User: The target is the bacterial addiction module toxin RelE: MENVYKVELTRKARRNLNKIPQRITDNFWIWVEDVEMSGVRVARKTKSYHDEPLQGKRFGQRSIRLNQSYRAFYREKNNGVVELIEVLEINKHDY

The starting antibody Fv, numbered sequentially along each chain, is: VH: QVQLVQSGAEVKKPGASVKVSCKASGYTDDLSAISWVRQAPGQGLEWMGWILLGIGHTSYNQKLQGRVTMTTDTSTSTAYMELRSLRSDDTAVYYCARSVNEVRPIYAYWGQGTLVTVSS VL: DIVMTQSPDSLAVSLGERATINCKSSQSLSHSNDGRNYLTWYQQKPGQPPKLLIYWGSTRASGVPDRFSGSGSGTDFTLTISSLQAEDVAVYYCQSARVLQQTFGQGTKLEIK

Predicted starting complex, target first:
């Protein structure tokens, strides 16, 4: 699988980021920085991101942890892009 | 082809505000950073802050916190930098600079510069 | 805040000779998982905006001649011009390329001896 360096955001992800505390969006931009520097496959090696594949309705997507409560959801598209789908606050019930 | 065109030179009195514009032509609203950088006469470059064109997220140099505001108008692909409570040591050439569709601060494109003179 | 310190403040080098400019950061700019660094070099000639020269610590930007190279890691970085040309007279700046910390060095003036 080829490493991917380019990040794009959906309109929904952009709206999410505008409503989230700055300390959380700072962590998101640090992750984007890592992807743009080294590619998403290398960024996955950073354990604190907890990058993991998803199941069920999100099959084909992955998530990263921005802190205890916030997750970013993304996929790799066939055109060589990491597409950020949304950024959400996850409470314990939504596990 | 990306081109950044800035507004014209300004002369201001101490205590006033200035708002410099930077229009990006020939490019999309993709995720890209615009930085504002100033250079006083005979001095080096001073990073002022950056704004992401796609979402309007900002981060400012702490030395300027409280006096600077950066905004965007995505419909016209224009970024703005406003500096308030001007002092004579704010006299400088102000540049906008843009990354190429990425968040990393790798600025391949620079505006022509806007001279702001602050004098009594 | 990250501090970026360049040395020397100025230097004069004969045409065709090697010029070396150093940049030191107060925090590591190295990425642990590859050989790339969060460091950018710019060239600025009088009356002009800065021009992107080197990014990721060692990658030449489009159109930059092969005589320009960047090296180093951690906190210590070097810009080298292997055979100085008259057109290379400029002020050179390093910059931290961290998304949250984008400080410039104070600049290094390069002249022909």
């Amino acid at each position: 699988m080829e490493n991917v360096y380019k990040v794009e955001l959906t309109r929904k992800a952009r709206r999410n980021l505008n409503k989230i505390p700055q300390r959380i969006t700072d962590n998101f931009w640090i992750w984007v920085e890592d992807v743009e520097m080294s590619g998403v496959r290398v960024a996955r090696k950073t354990k604190s991101y907890h990058d993991e594949p998803l199941q069920g309705k999100r099959f084909g997507q992955r998530s990263i942890r921005l802190n205890q409560s916030y997750r970013a959801f993304y996929r790799e598209k066939n055109n060589g892009v990491v597409e950020l789908i949304e950024v959400l606050e996850i409470n314990k019930h939504d596990y | 082809q990306v081109q950044l065109v800035q507004s014209g030179a300004e002369v201001k009195k101490p205590g006033a505000s200035v708002k410099v514009s930077c229009k990006a032509s020939g490019y999309t609203d993709d995720l890209s950073a615009i930085s504002w950088v100033r250079q006083a006469p005979g001095q080096g470059l001073e990073w002022m802050g950056w704004i992401l064109l796609g979402i309007g997220h900002t981060s400012y140099n702490q030395k300027l916190q409280g006096r600077v505001t950066m905004t965007t108008d995505t419909s016209t692909s224009t970024a703005y930098m406003e500096l308030r409570s001007l002092r004579s040591d704010d006299t400088a050439v102000y540049y906008c600079a843009r990354s190429v569709n990425e968040v990393r601060p790798i600025y391949a494109y620079w505006g022509q510069g806007t001279l702001v003179t602050v004098s009594s | 805040d990250i501090v970026m310190t360049q040395s020397p403040d100025s230097l004069a080098v004969s045409l065709g000779e090697r010029a070396t400019i150093n940049c030191k950061s107060s925090q590591s700019l190295s990425h642990s998982n590859d050989g790339r660094n969060y460091l950018t070099w710019y060239q600025q000639k009088p009356g002009q905006p800065p021009k992107l020269l080197i990014y990721w610590g060692s990658t030449r930007a489009s159109g930059v001649p092969d005589r320009f190279s960047g090296s180093g890691s951690g906190t210590d970085f070097t810009l080298t011009i292997s055979s100085l040309q008259a057109e290379d007279v400029a002020v050179y700046y390093c910059q931290s390329a961290r998304v949250l910390q984008q400080t410039f060095g104070q600049g290094t003036k390069l002249e022909i001896k």

Reply: Every structure and outcome here comes from a prediction model, with no binding measured.

User: The first step is heavy V103K with light H31K/R36Y/Y38H. What do the old residues touch, and what happens?

Reply: Heavy V103 rests on target W29 and V32, its backbone hydrogen-bonding to E36. All three light residues touch target M37, with H31 also bonding to S38 and Y38 reaching E33. Computed binding goes down, and no reliable pose emerges, so no single replacement can be blamed.

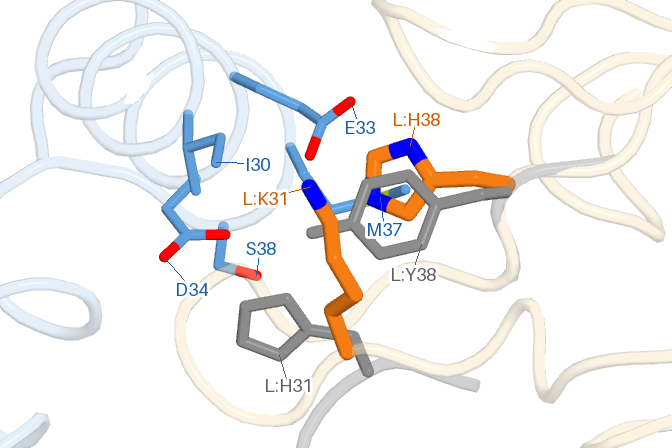
Light H31K/Y38H overlaid on the earlier pose near target E33, M37 and S38, with old side chains gray, new ones orange and target residues blue. Throughout, dashed lines are the polar contacts of just the one model drawn; the text goes by what most predictions agree on, which may be fewer bonds.

User: What about heavy L31W/G54Y with light H31F/R36Y?

Reply: Heavy L31 touches target L9 and W29, heavy G54 has no steady partner, and light H31 and R36 flank target M37. Computed binding goes down, again with an uncertain pose. Four large aromatic side chains may crowd the interface.

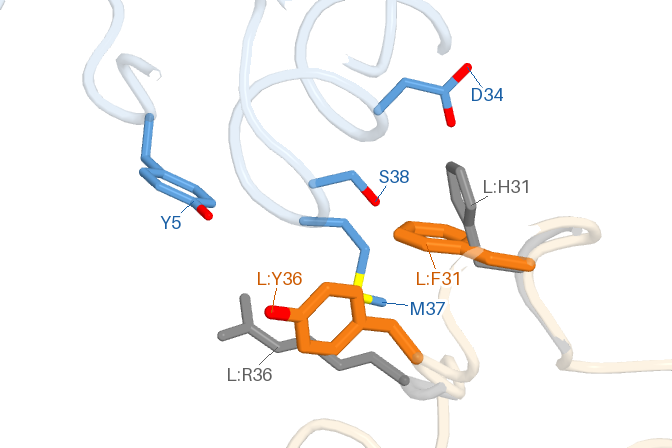
Light H31F/R36Y overlaid on the earlier pose near target M37 and S38.

User: And heavy L52Y alone?

Reply: Heavy L52 lies against target W29. With tyrosine, computed binding goes down and the complex cannot be placed confidently. The larger, stiffer ring may fit less well beside the tryptophan.

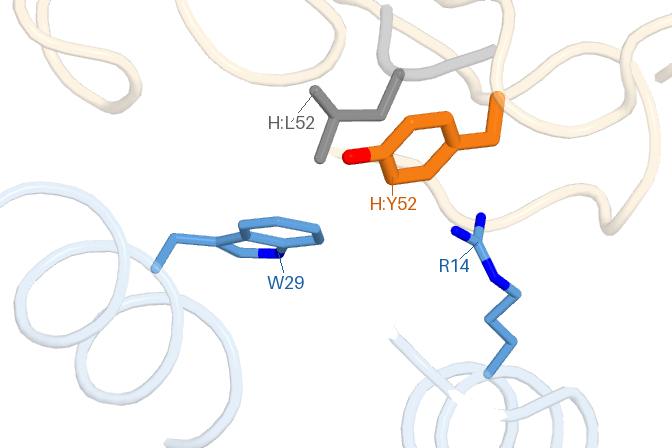
Heavy L52Y with target R14 and W29.

User: Next is heavy R104L, in CDR-H3.

Reply: The arginine forms a salt bridge and backbone hydrogen bonds with target E36. Computed binding goes up sharply, making this the baseline. Leucine keeps a backbone bond to E36 and packs against target E33, E36 and M37, while heavy D29 and E102 gain salt bridges to target K6. Covering the methionine and the glutamates' carbon stems appears to be worth more than the original charge pair.

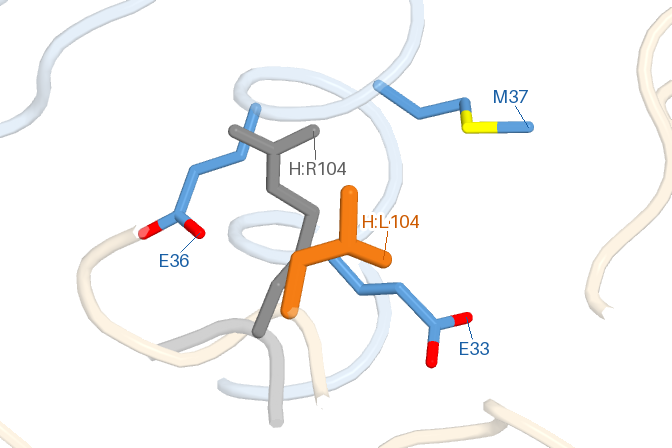
Heavy R104L with target E33, E36 and M37.

User: What does light V99I do?

Reply: In the baseline, this CDR-L3 valine touches target W29, I30 and E33, and its backbone bonds to E33. Computed binding goes up, so the replacement is carried forward. Isoleucine keeps W29 and E33 without adding a partner, so the contacts leave the gain unexplained. Its extra carbon may simply fill the space better.

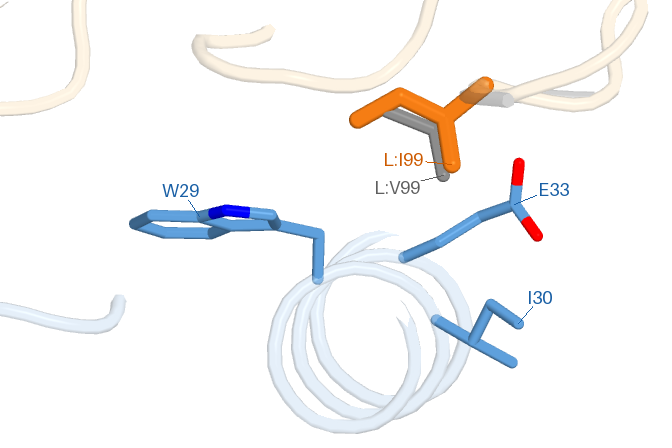
Light V99I with target W29, I30 and E33.

User: How about heavy L52Y/H57W with light R36T/Y38N?

Reply: Both heavy residues touch target W29 and both light residues touch target M37, with light R36 bonding to its backbone. Computed binding goes down a long way. Heavy W57 adds a hydrogen bond to target T25, but the shorter light residues give up the M37 bond and the packing on E33. Heavy V103 and L104 also lose their backbone bonds to target E36, which suggests that CDR-H3 is unseated.

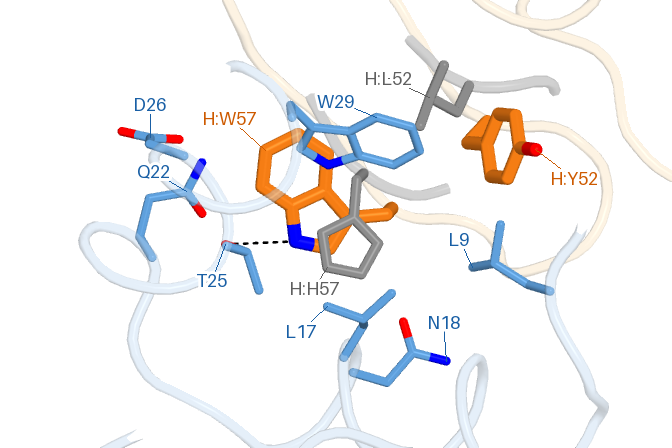
Heavy H57W/L52Y with target Q22, T25 and W29.

User: And heavy L104I?

Reply: The leucine spans target E33, E36 and M37. Computed binding goes down with its isomer. Isoleucine keeps the backbone bond to E36 but no longer packs against that residue, so branching nearer the backbone probably gives a poorer fit.

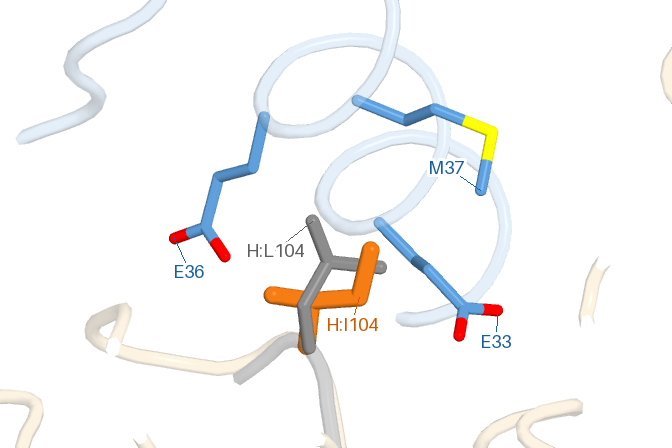
Heavy L104I with target E33, E36 and M37.

User: Now light N33W/W56M/I99N/L100H.

Reply: Light N33 hydrogen-bonds to target T46 and the V42 backbone, light W56 touches target M37, and light I99 and L100 cover target D26, W29, I30 and E33. Computed binding goes down steeply, with no trustworthy pose. Putting polar residues on the hydrophobic patch could contribute, but all three light loops change at once.

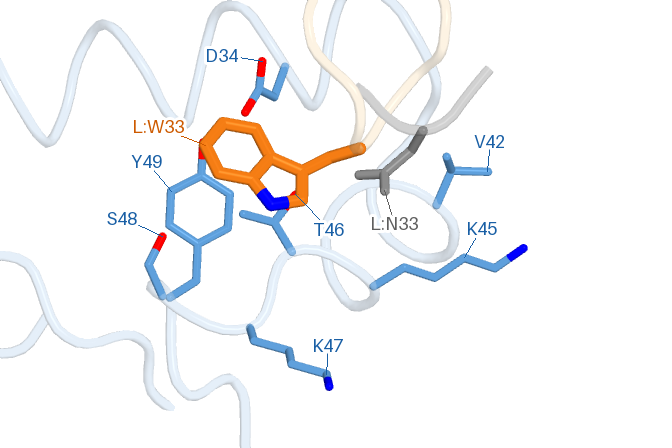
Light N33W overlaid on the earlier pose near target V42, K45 and T46.

User: What happens with heavy G54A/N101Q/E102L and light R36K?

Reply: Heavy G54 has no steady contact, and heavy N101 grazes target E36. Heavy E102 pairs with target K6 but sits near the like-charged E36, while light R36 bonds to the target's M37 backbone. Computed binding goes up, and all four enter the baseline.

Heavy Q101 now bonds to the E36 backbone, and heavy L102 packs on target V7 and L9 while its own backbone bonds to E36. Light K36 keeps the M37 bond, and heavy A54 only brushes target R14. Trading charge repulsion for hydrophobic packing is a plausible reason, though no replacement is isolated.

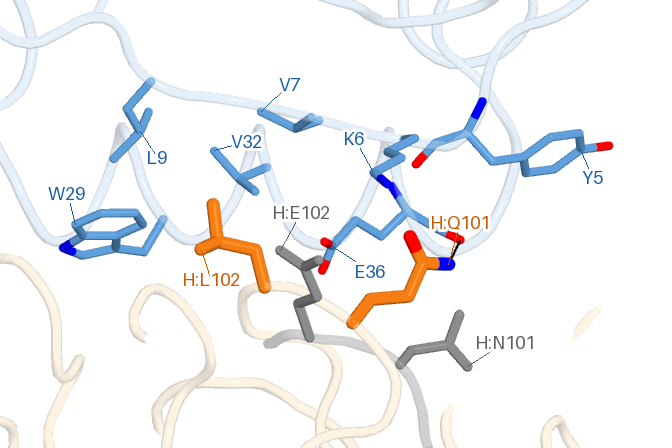
Heavy E102L/N101Q with target K6, V7, L9 and E36.

User: Next comes heavy L52K/I55T with light Y38I/I99K.

Reply: Heavy L52, heavy I55 and light I99 surround target W29, with I55 also touching R14 and L17. Light Y38 touches target E33 and M37 and hydrogen-bonds to target D34. Computed binding goes down, so the baseline stays. Heavy K52 still reaches W29, but heavy T55 and light K99 leave it, and light I38 keeps only M37. The thinner hydrophobic cover is a likely cost.

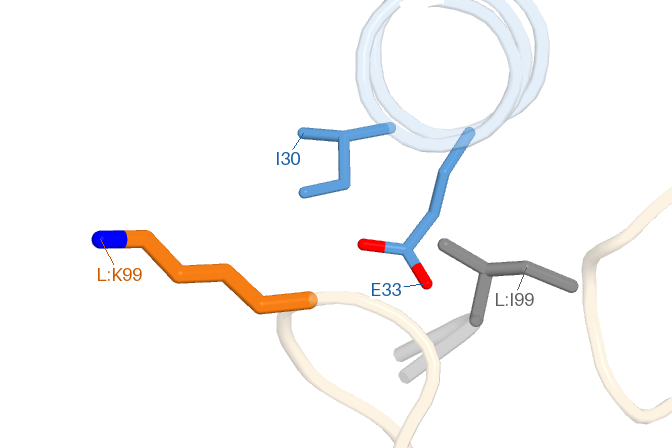
Light I99K near target I30 and E33, with the old binder overlaid on the new pose.

User: And heavy L104Y with light H31V/Y38F/I99T?

Reply: Heavy L104 lies on target E36 and M37. Light H31 bonds to target D34 and S38, light Y38 to target D34, and light I99 covers target W29 and I30. Computed binding goes down. Heavy Y104 keeps the leucine's contacts, but light V31 and F38 cannot make those bonds, and light T99 touches only target E33. Its added hydrogen bond there apparently does not compensate.

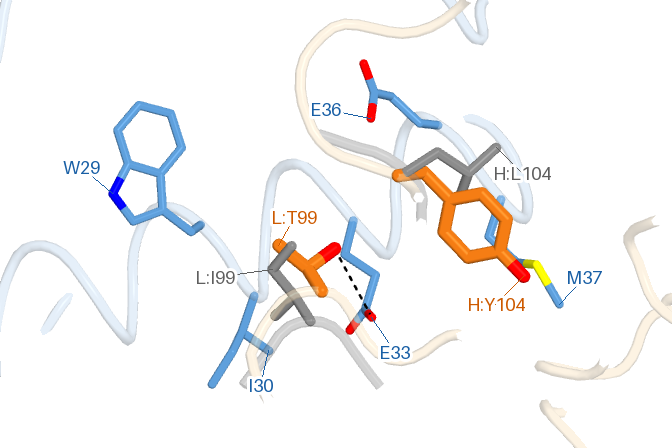
Heavy L104Y and light I99T with target W29, I30, E33, E36 and M37.

User: What about heavy I55N/L102F/P105Y with light D34F?

Reply: Heavy I55 touches target R14, L17 and W29, heavy L102 touches V7 and L9, and heavy P105 touches E33. Light D34 bonds to target S38. Computed binding goes down heavily, and the pose is too uncertain to read. Crowding by three new rings and the loss of a nonpolar residue beside W29 are both possible causes.

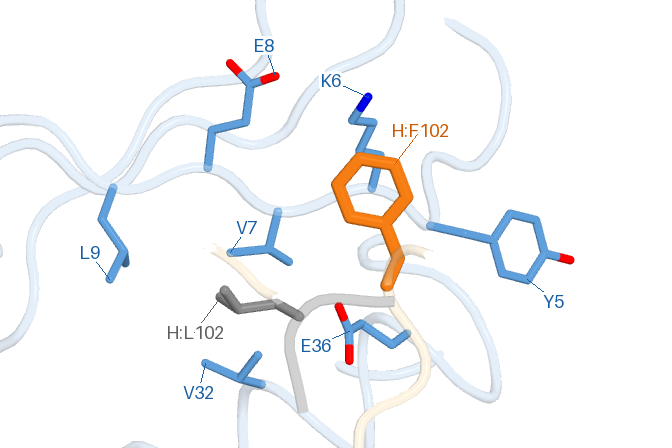
Heavy L102F overlaid on the earlier pose near target V7, L9 and E36.

User: Then heavy I55V/Q101W/L104Y with light K36M?

Reply: Heavy I55 reaches target L17, heavy L104 lies on target E36 and M37, and heavy Q101 and light K36 bond to the backbones of those two, respectively. Here computed binding goes down. Heavy V55 falls short of L17, while heavy W101 and light M36 keep their packing but lose the bonds. These losses may matter more than heavy Y104, which retains the leucine's contacts.

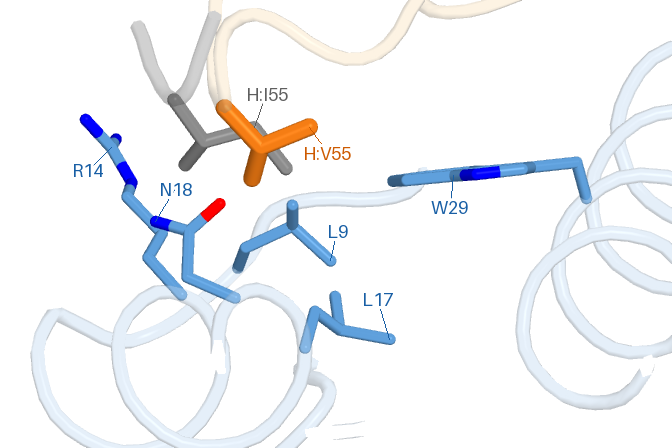
Heavy I55V with target R14, L17 and W29.

User: How does heavy L52Y with light H31Q/D34S/Y38F fare?

Reply: Heavy L52 touches target W29, and the three light residues hydrogen-bond to target D34 and S38 between them. Computed binding goes down. Light Q31 preserves the histidine's bonds and heavy Y52 gains target L9, but light S34 and F38 lose their bonds. The weakened network may contribute, as may heavy L52Y, which already lowers computed binding alone.

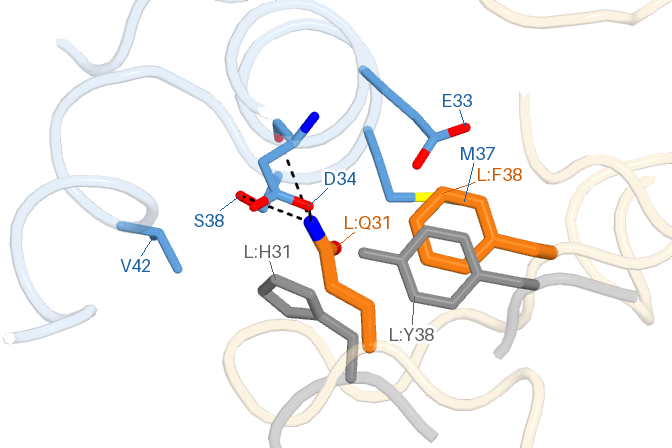
Light H31Q/Y38F with target D34, M37 and S38.

User: What about heavy L31D?

Reply: In the current baseline, this leucine only skims target R14. Computed binding is essentially unchanged, and the baseline keeps leucine. Aspartate forms a salt bridge with R14, but competition from water may cancel its benefit.

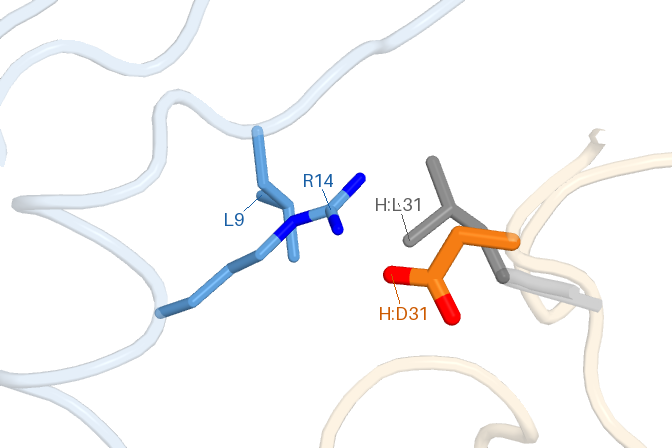
Heavy L31D with target L9 and R14.

User: And light D34E?

Reply: The aspartate touches and hydrogen-bonds to target S38. Computed binding goes down. Glutamate still touches S38 but loses the bond, and light Y38 loses its bond to target D34. With the charge unchanged, side-chain length seems to be what matters.

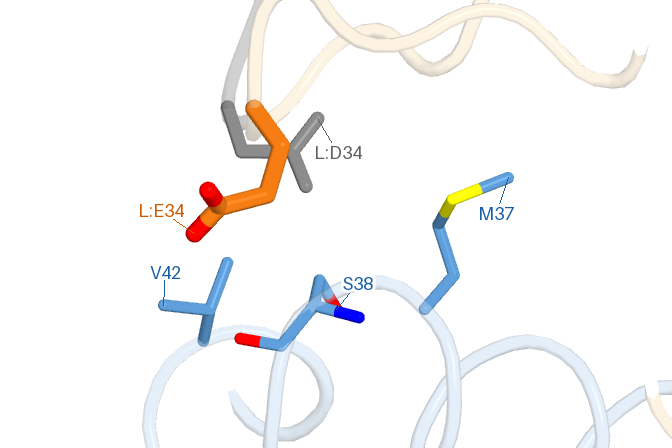
Light D34E with target M37, S38 and V42.

User: What does light Y38F do by itself?

Reply: The tyrosine packs on target E33 and M37 and hydrogen-bonds to target D34. Without the hydroxyl, computed binding goes down. Phenylalanine keeps the packing but loses the bond, and several CDR-H3 contacts also disappear. The hydroxyl probably helps hold the interface in register.

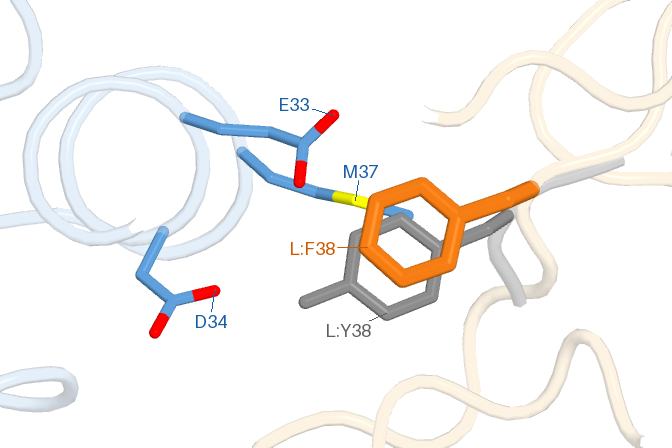
Light Y38F with target E33, D34 and M37.

User: And heavy Q101P?

Reply: The glutamine rests against target E36 and bonds to its backbone. Computed binding goes down markedly. Proline hardly reaches E36 and cannot donate a hydrogen bond. Its rigid ring may also distort CDR-H3, since heavy P105 loses contact with target E33.

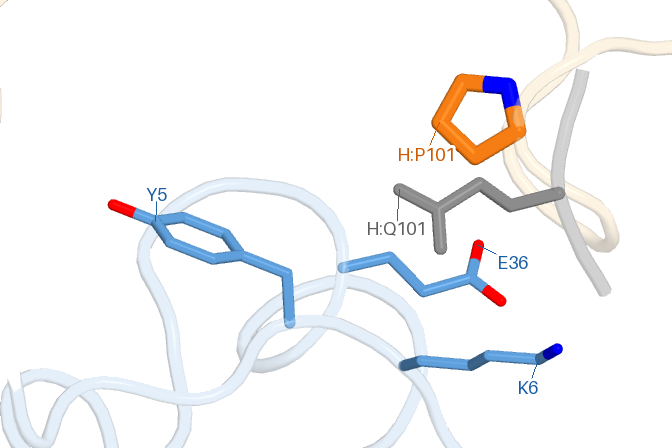
Heavy Q101P with target Y5, K6 and E36.

User: Which design comes out best overall?

Reply: The baseline carrying heavy G54A/N101Q/E102L/R104L and light R36K/V99I. Its computed binding is far above the start's, and its interface is confidently modelled.

Its sequence is: VH: QVQLVQSGAEVKKPGASVKVSCKASGYTDDLSAISWVRQAPGQGLEWMGWILLAIGHTSYNQKLQGRVTMTTDTSTSTAYMELRSLRSDDTAVYYCARSVQLVLPIYAYWGQGTLVTVSS VL: DIVMTQSPDSLAVSLGERATINCKSSQSLSHSNDGKNYLTWYQQKPGQPPKLLIYWGSTRASGVPDRFSGSGSGTDFTLTISSLQAEDVAVYYCQSARILQQTFGQGTKLEIK

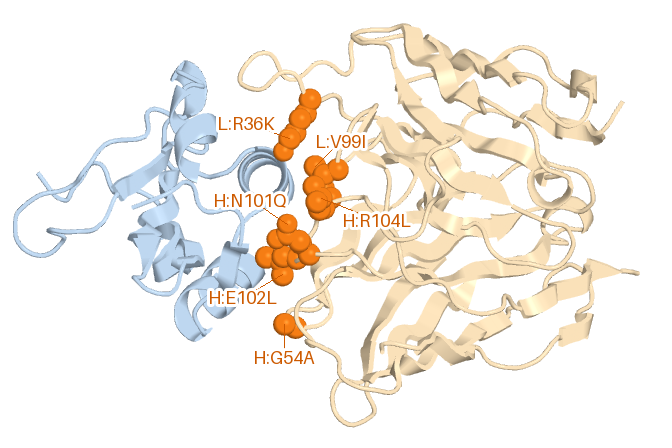
The whole final complex, with the target pale blue, the binder pale orange and side chains that differ from the start as orange spheres.

User: So what does this target want from a binder?

Reply: The predictions favor a binder that follows the target helix through W29, E33, E36 and M37. Around target W29 they favor aliphatic side chains: heavy L52, I55 and V103, and light I99, with light L100 on neighboring I30. Leucine at heavy 104, against target E36 and M37, has the strongest support from a single replacement. Heavy L102 on target V7 and L9 also fits, though its gain is shared with other changes.

They also favor well-placed hydrogen bonds. Heavy Q101 and the CDR-H3 backbone hold target E36, light K36 reaches the M37 backbone, light Y38 and H31 bond to target D34, and light D34 and H31 bond to target S38.

The replacements to avoid, by these predictions, are tyrosine at heavy 52, proline at heavy 101, isoleucine at heavy 104, glutamate at light 34 and phenylalanine at light 38. Combinations that add several bulky rings or put polar residues around target W29 also fare poorly. Although this surface is rich in charged residues, the predictions reward close fit more than salt bridges.